Student: The target is a type VI secretion protein from Burkholderia, possibly just one domain of it: MKGRSSLVVCLGLVLLGMSGCSSTSTSTSPTQSAARAAVDGARAAYAAGDYGRTIAILGRAREIDGADVDTQVAAHKLLAFSYCVTNRVATCRAEFSKILDLNPRFELSPAEKGHPIWGPAFETARRRHASAS

The starting design is an 80-residue minibinder: QSNLTAEEALEEFKRYMRRVKDIIREYRRRNGLPADDDDDDGVVVADLTPEERREAERLLRVAQKYWQLYERLVEEQLAQ

Predicted structure:
């Protein structure tokens, strides 16, 4: 038996595993592409001040849960901002908590920290998240 | 407008947000609901009457323009 007979068996299975070679693609998956499109659409609605549409787009976009961390953070950030300015401050803090679960080092930008509603809401969420850890 | 300082833009944003908050506060008072509470999402813009909701949404769009101006001005200051 060759000293790497298990690898030889795996090489034999590589012919069958070629159907799985799609996992070697480094380009954007359909789920990732759909998630980015949803975030882009939500970002445009947010910029226009249409927070209801922002929330609706992201609430229906289940593909975001399967996207990369940066896309998920961007989505939850738009949700947090939209909830905070539409008098959903408890829900806004919950969205920031989800961001901190994904990236414990997350920070608002210097400009964003100055927001009179989500600035304090983020600080509260950060304190509560640190305490629950 | 575009000639505002960052501080002036933030103050305009706050003025418009106070008007939105006043609409919600009036709705709560009229309906016998508790005063504003940051941990209570009891009344949102979508719950308002159609007329109140349209006005709140209009004010939010104006507030958003002032917020975006503020953000741009702060970013420009930090880039210097």

How does it sit on the target?

Tutor: It uses two helices and the loop between them. The first helix rests against the target's Val85, Asn87, His115 and Pro116. The acidic loop follows target residues 86 to 91 and reaches Arg93 and Arg128. The second helix spans the target's patches around Tyr51 and Ala111. All structures and outcomes here are computed, with no experimental confirmation. Each design is compared with the template, the best one so far.

Student: What is your verdict on alanine in place of the binder's Leu10 and threonine in place of Phe13: help, hindrance or neither?

Tutor: Neither, by prediction. Leu10 only grazes the target, and alanine loses that touch. Phe13 lies against the target's His115 and Pro116, while threonine keeps just Pro116, so the aromatic ring seems dispensable.

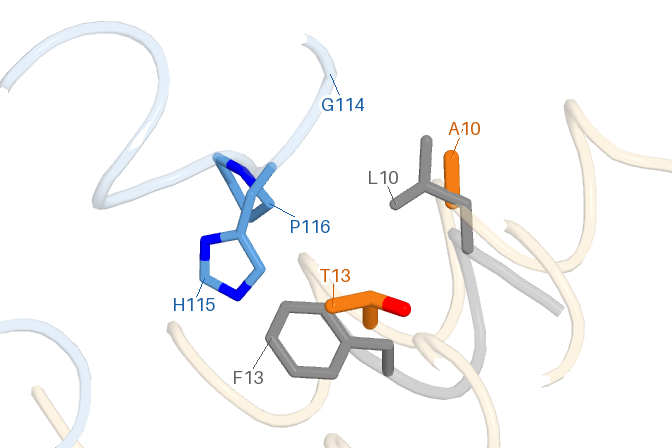
Alanine in place of Leu10 and threonine in place of Phe13 near the target's Gly114, His115 and Pro116, with old side chains gray, new ones orange and target residues blue. Each close-up shows one of several predicted models, with close polar atoms joined by dashes; the text goes by what most predictions agree on, which may be fewer bonds.

Student: True or false: proline in place of Val45, with phenylalanine in place of Arg61, strengthens binding.

Tutor: False; predicted binding gets far weaker. The template's Val45 and Arg61 touch the target's Thr86 and Gly49, but this design has no reliable placement at all. Proline may distort the loop, or the rigid ring may fit poorly against Gly49; either could be responsible.

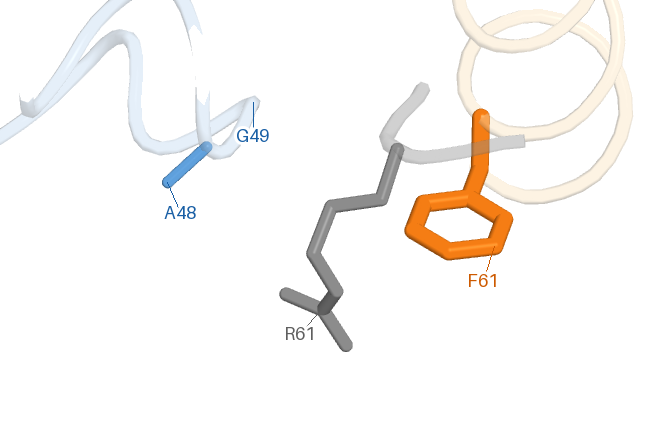
Phenylalanine in place of Arg61, by the target's Ala48 and Gly49.

Student: Would you keep or drop glutamate in place of Asp40?

Tutor: Either way; predicted binding doesn't shift, so the template stays. Aspartate makes no lasting contact, and the longer glutamate, with the same charge, merely brushes the target's Ala90.

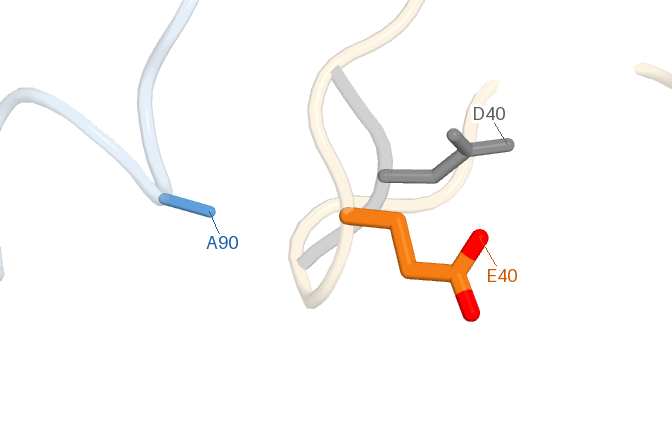
Glutamate in place of Asp40, by the target's Ala90.

Student: Summarise the consequence of phenylalanine in place of Tyr27.

Tutor: Essentially unaltered binding is predicted. Neither ring on the first helix engages the target, so removing the hydroxyl costs no contact.

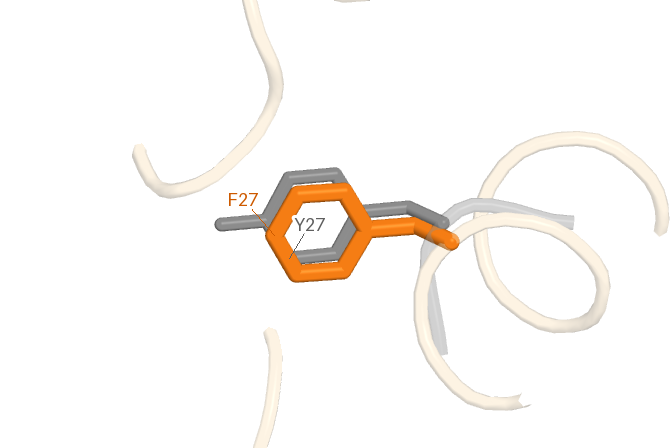
Phenylalanine in place of Tyr27, with no target residue close enough to draw.

Student: Is asparagine in place of Asp39, with proline in place of Val74, bad news?

Tutor: Yes, predicted binding weakens. Asp39 forms salt bridges with the target's Arg93 and Arg128, whereas neutral asparagine keeps only a hydrogen bond to Arg93. Proline gives up valine's contact with the target's Ala111, and the binder's Leu78 leaves Pro110, perhaps because the helix bends. Both mutations may contribute.

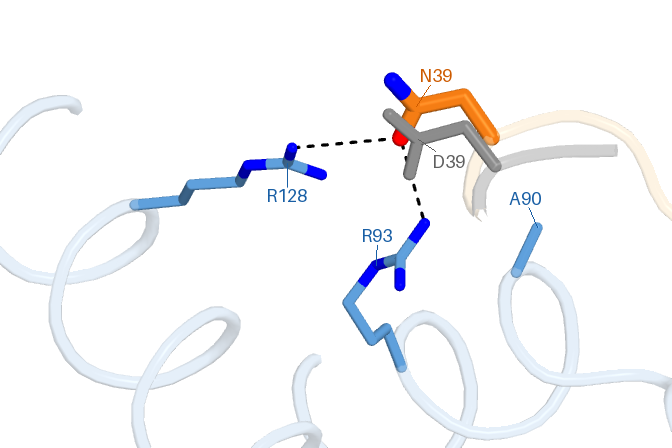
Asparagine in place of Asp39, near the target's Ala90, Arg93 and Arg128.

Student: Help, hindrance or neither: leucine in place of Val44 and serine in place of Trp67?

Tutor: A large hindrance, as modelled. Leucine touches the target's Arg88 just as valine does. Tryptophan's broad ring covers the target's Ala111, Glu112, Gly114, His115 and Trp118, while serine offers only a hydrogen bond to His115. The binder's Met17 also leaves Val85. Losing the ring is the likelier cause, though leucine may share the blame.

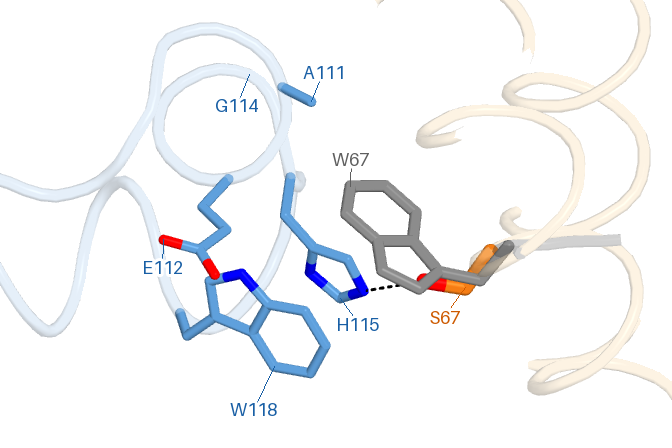
Serine in place of Trp67, facing the target's Ala111, Glu112, Gly114, His115 and Trp118.

Student: True or false: asparagine in place of Asp38 strengthens binding.

Tutor: False; predicted binding is essentially unchanged. Aspartate only skims the target's Val89, and asparagine has no stable contact, so this charge appears to matter little.

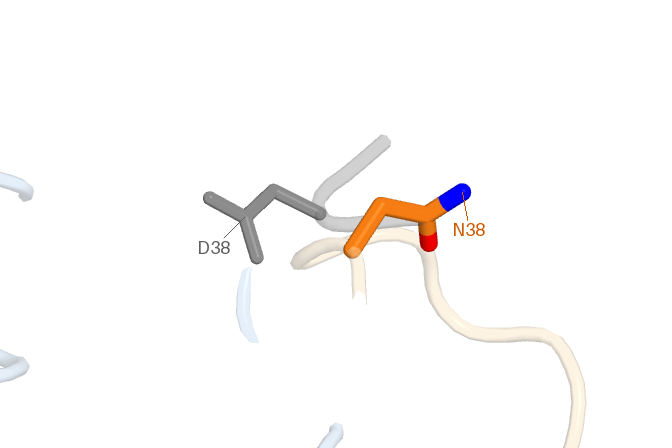
Asparagine in place of Asp38, with the old binder laid onto the new pose and no target residue close enough to draw.

Student: Keep or drop lysine in place of Arg28, together with glutamate in place of Asp40?

Tutor: Keep it; predicted binding improves, and this becomes the template. Neither residue at 28 holds the target, and Glu40 again just brushes the target's Ala90. Elsewhere, the binder's Asp36 gains a hydrogen bond to Asn87 and its Val45 a backbone hydrogen bond with Thr86, while its Asp39 loses the Arg93 salt bridge. The loop may settle differently, but glutamate alone makes no difference, and the mutated residues' own contacts don't explain the gain.

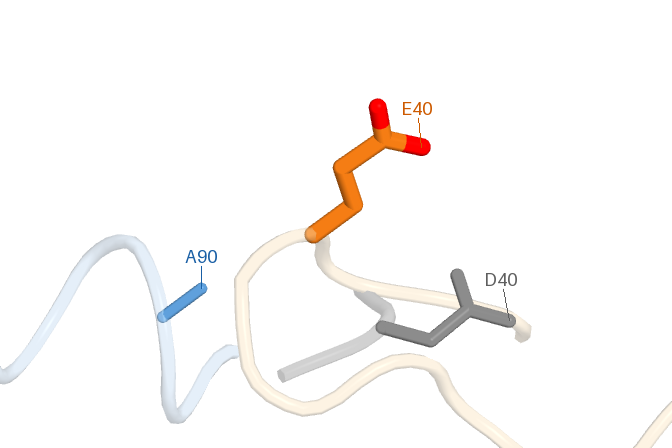
Glutamate in place of Asp40 in the double mutant, beside the target's Ala90.

Student: Summarise the consequence of proline in place of Lys14.

Tutor: Greatly reduced binding is predicted. Lysine rests against the target's Pro116, and the new proline loses that contact. Lacking a backbone NH, proline probably also disrupts the first helix, which would account for so large a drop.

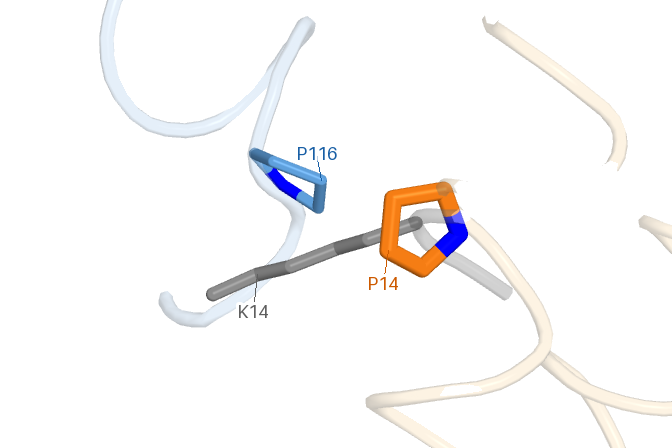
Proline in place of Lys14, opposite the target's Pro116.

Student: Is serine in place of Val44 bad news?

Tutor: No, the prediction is good news, and the template now carries Ser44 alongside Lys28 and Glu40. Both valine and serine lie against the target's Arg88, so the contacts give no clear reason. A small polar side chain may suit a loop position beside a charged residue better than a hydrophobic one.

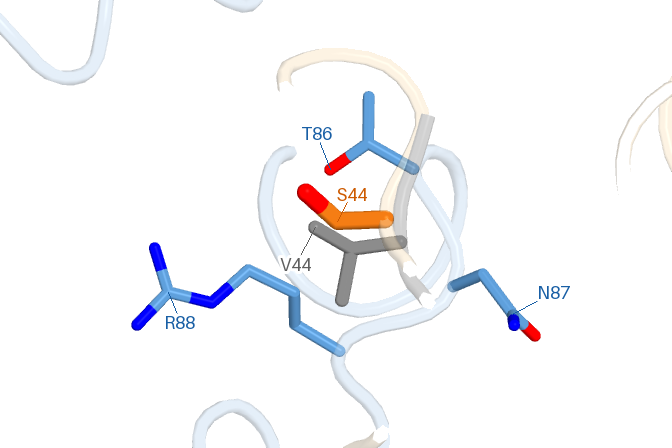
Serine in place of Val44, near the target's Thr86, Asn87 and Arg88.

Student: What is your verdict on lysine in place of Arg61 and leucine in place of Gln64?

Tutor: No real predicted help or hindrance. Lysine preserves the contact with the target's Gly49. Gln64 hydrogen-bonds to the target's Tyr46 backbone and Tyr51, whereas leucine only grazes that patch. The binder's Gln68 also loses its bond to the Ala47 backbone. These bonds may add little, perhaps because water can satisfy the same groups.

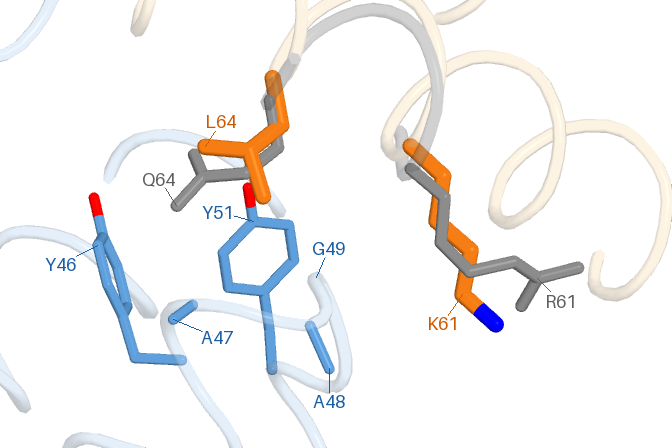
Lysine in place of Arg61 and leucine in place of Gln64, by the target's Tyr46, Ala47, Gly49 and Tyr51.

Student: True or false: arginine in place of Lys28 strengthens binding.

Tutor: False; computed binding stays about level, and the template keeps lysine. Neither side chain holds the target. Since this reversal costs nothing evident, lysine alone is a poor explanation for the earlier gain.

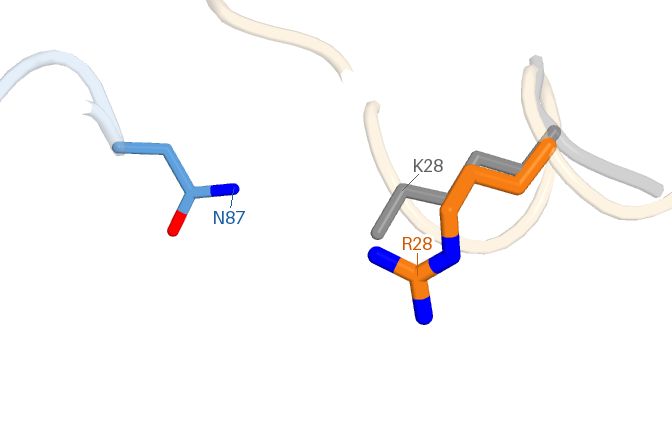
Arginine in place of Lys28, near the target's Asn87.

Student: Would you keep or drop glutamine in place of Glu76?

Tutor: Either way; the prediction hardly moves, and Glu76 stays. This position on the second helix makes no stable contact with the target, whether charged or neutral.

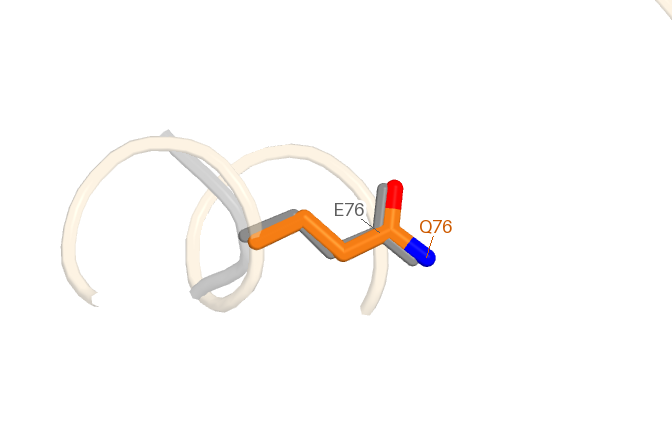
Glutamine in place of Glu76, with no target residue close enough to draw.

Student: Summarise the consequence of lysine in place of both Gln64 and Gln68.

Tutor: Much the same binding is expected. Lys64 retains the hydrogen bond to the target's Tyr46 backbone and lies along Ala47 and Gly49, but leaves Tyr51. Lys68 loses the bond to the target's Ala47 backbone. Again, neither glutamine looks essential.

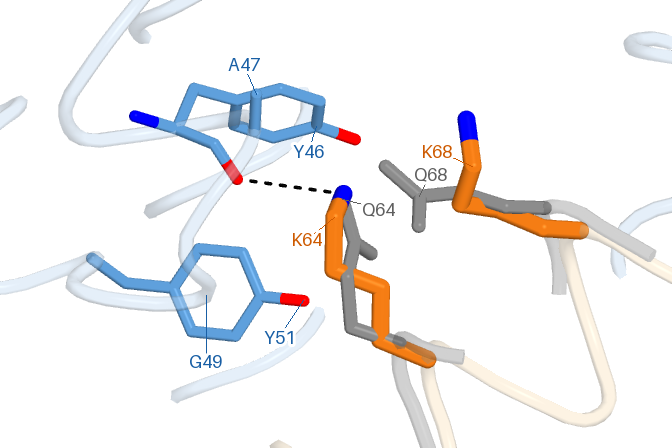
Lysine in place of Gln64 and Gln68, near the target's Tyr46, Ala47, Gly49 and Tyr51.

Student: Is isoleucine in place of Leu60, with aspartate in place of Glu71, bad news?

Tutor: Yes, modelled binding suffers. Isoleucine keeps the target's Tyr51 and adds Val85 and Thr86, while aspartate still touches Ala111 and no longer sits close to the like-charged Glu112. However, the binder's first helix shifts toward Ile117, its Met17 leaves Val85, and its Gln64 loses Tyr46 and Gly49. Both new residues favor helices less, which might disturb the fit despite the added contacts.

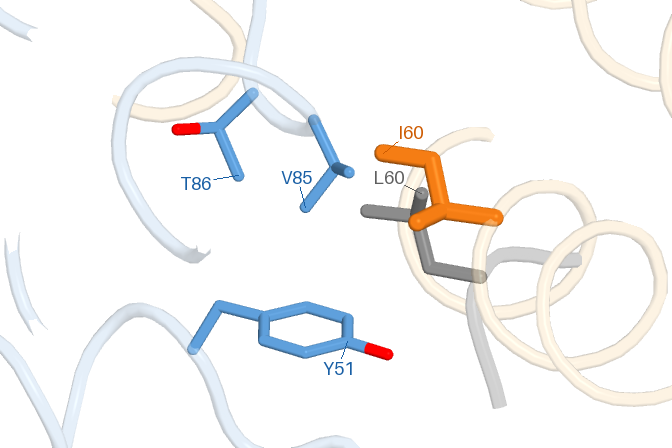
Isoleucine in place of Leu60, near the target's Tyr51, Val85 and Thr86.

Student: Help, hindrance or neither: leucine in place of Met17 and tyrosine in place of Asp38?

Tutor: A predicted hindrance. Flexible methionine reaches the target's Val85, whereas branched leucine meets Ile117 instead. In this template, Asp38's backbone hydrogen-bonds to the target's Arg93, and tyrosine loses that bond. The binder's Glu40 gains a salt bridge with Arg93, but its Asp39 loses Arg128 and its Asp41 loses the Val89 backbone. Either the altered packing or the rearranged loop could be the cause.

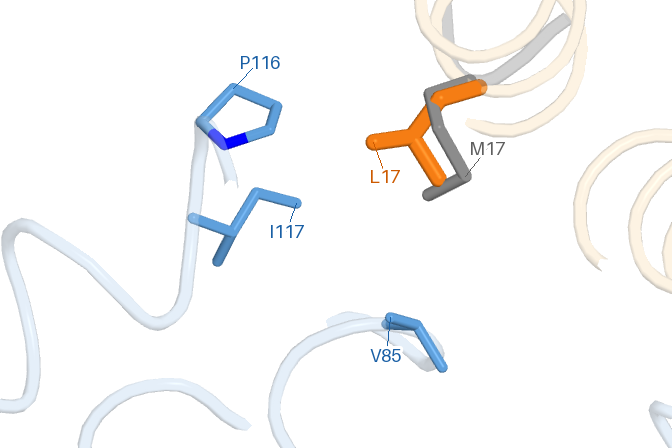
Leucine in place of Met17, near the target's Val85, Pro116 and Ile117.

Student: True or false: arginine in place of Tyr70 strengthens binding.

Tutor: False; predicted binding is about the same. Tyrosine only skims the target's Ala111 and Gly114, and arginine finds no partner. The binder's Trp67 slips off Ala111 but keeps its other contacts.

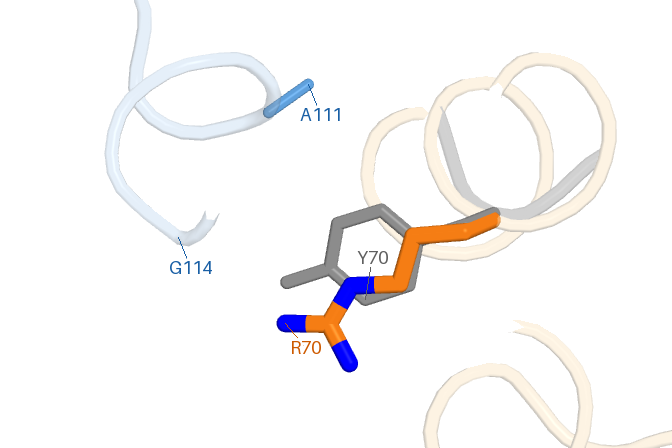
Arginine in place of Tyr70, near the target's Ala111 and Gly114.

Student: Which design comes out best overall?

Tutor: The one with lysine in place of Arg28, glutamate in place of Asp40 and serine in place of Val44. It has a confidently modelled interface and better predicted binding than the start: QSNLTAEEALEEFKRYMRRVKDIIREYKRRNGLPADDDDEDGVSVADLTPEERREAERLLRVAQKYWQLYERLVEEQLAQ

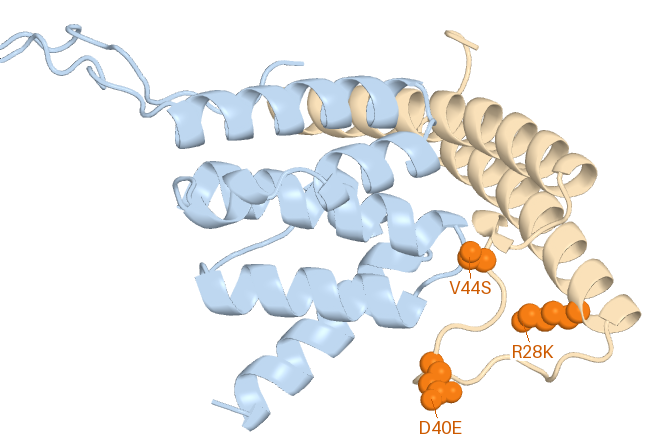
The whole final complex, with the target pale blue, the binder pale orange and the side chains that differ from the start as orange spheres.

Student: So what does this target want from a binder?

Tutor: The predictions favor a large aromatic, Trp67, over the target's surface from Ala111 to Trp118, and hydrophobic Met17 and Leu60 against Val85 and Tyr51. They favor an acidic loop, with Asp39 reaching the target's Arg128 and Asp41 pairing with Arg88 and the backbone of residues 89 to 91. The backbones of the binder's Val43 and Val45 bond to Asn87 and Thr86, with small, polar Ser44 between them.

Most of those roles are inferred from contacts or paired mutations, and Ser44 is the only gain from a single mutation. Binder positions 10, 13, 64, 68 and 70 tolerate the substitutions tried. The predictions argue against proline in the contacting helices or at position 45, against shrinking Trp67, and against changes that pull Met17 off the target's Val85 or Asp39 off its Arg128.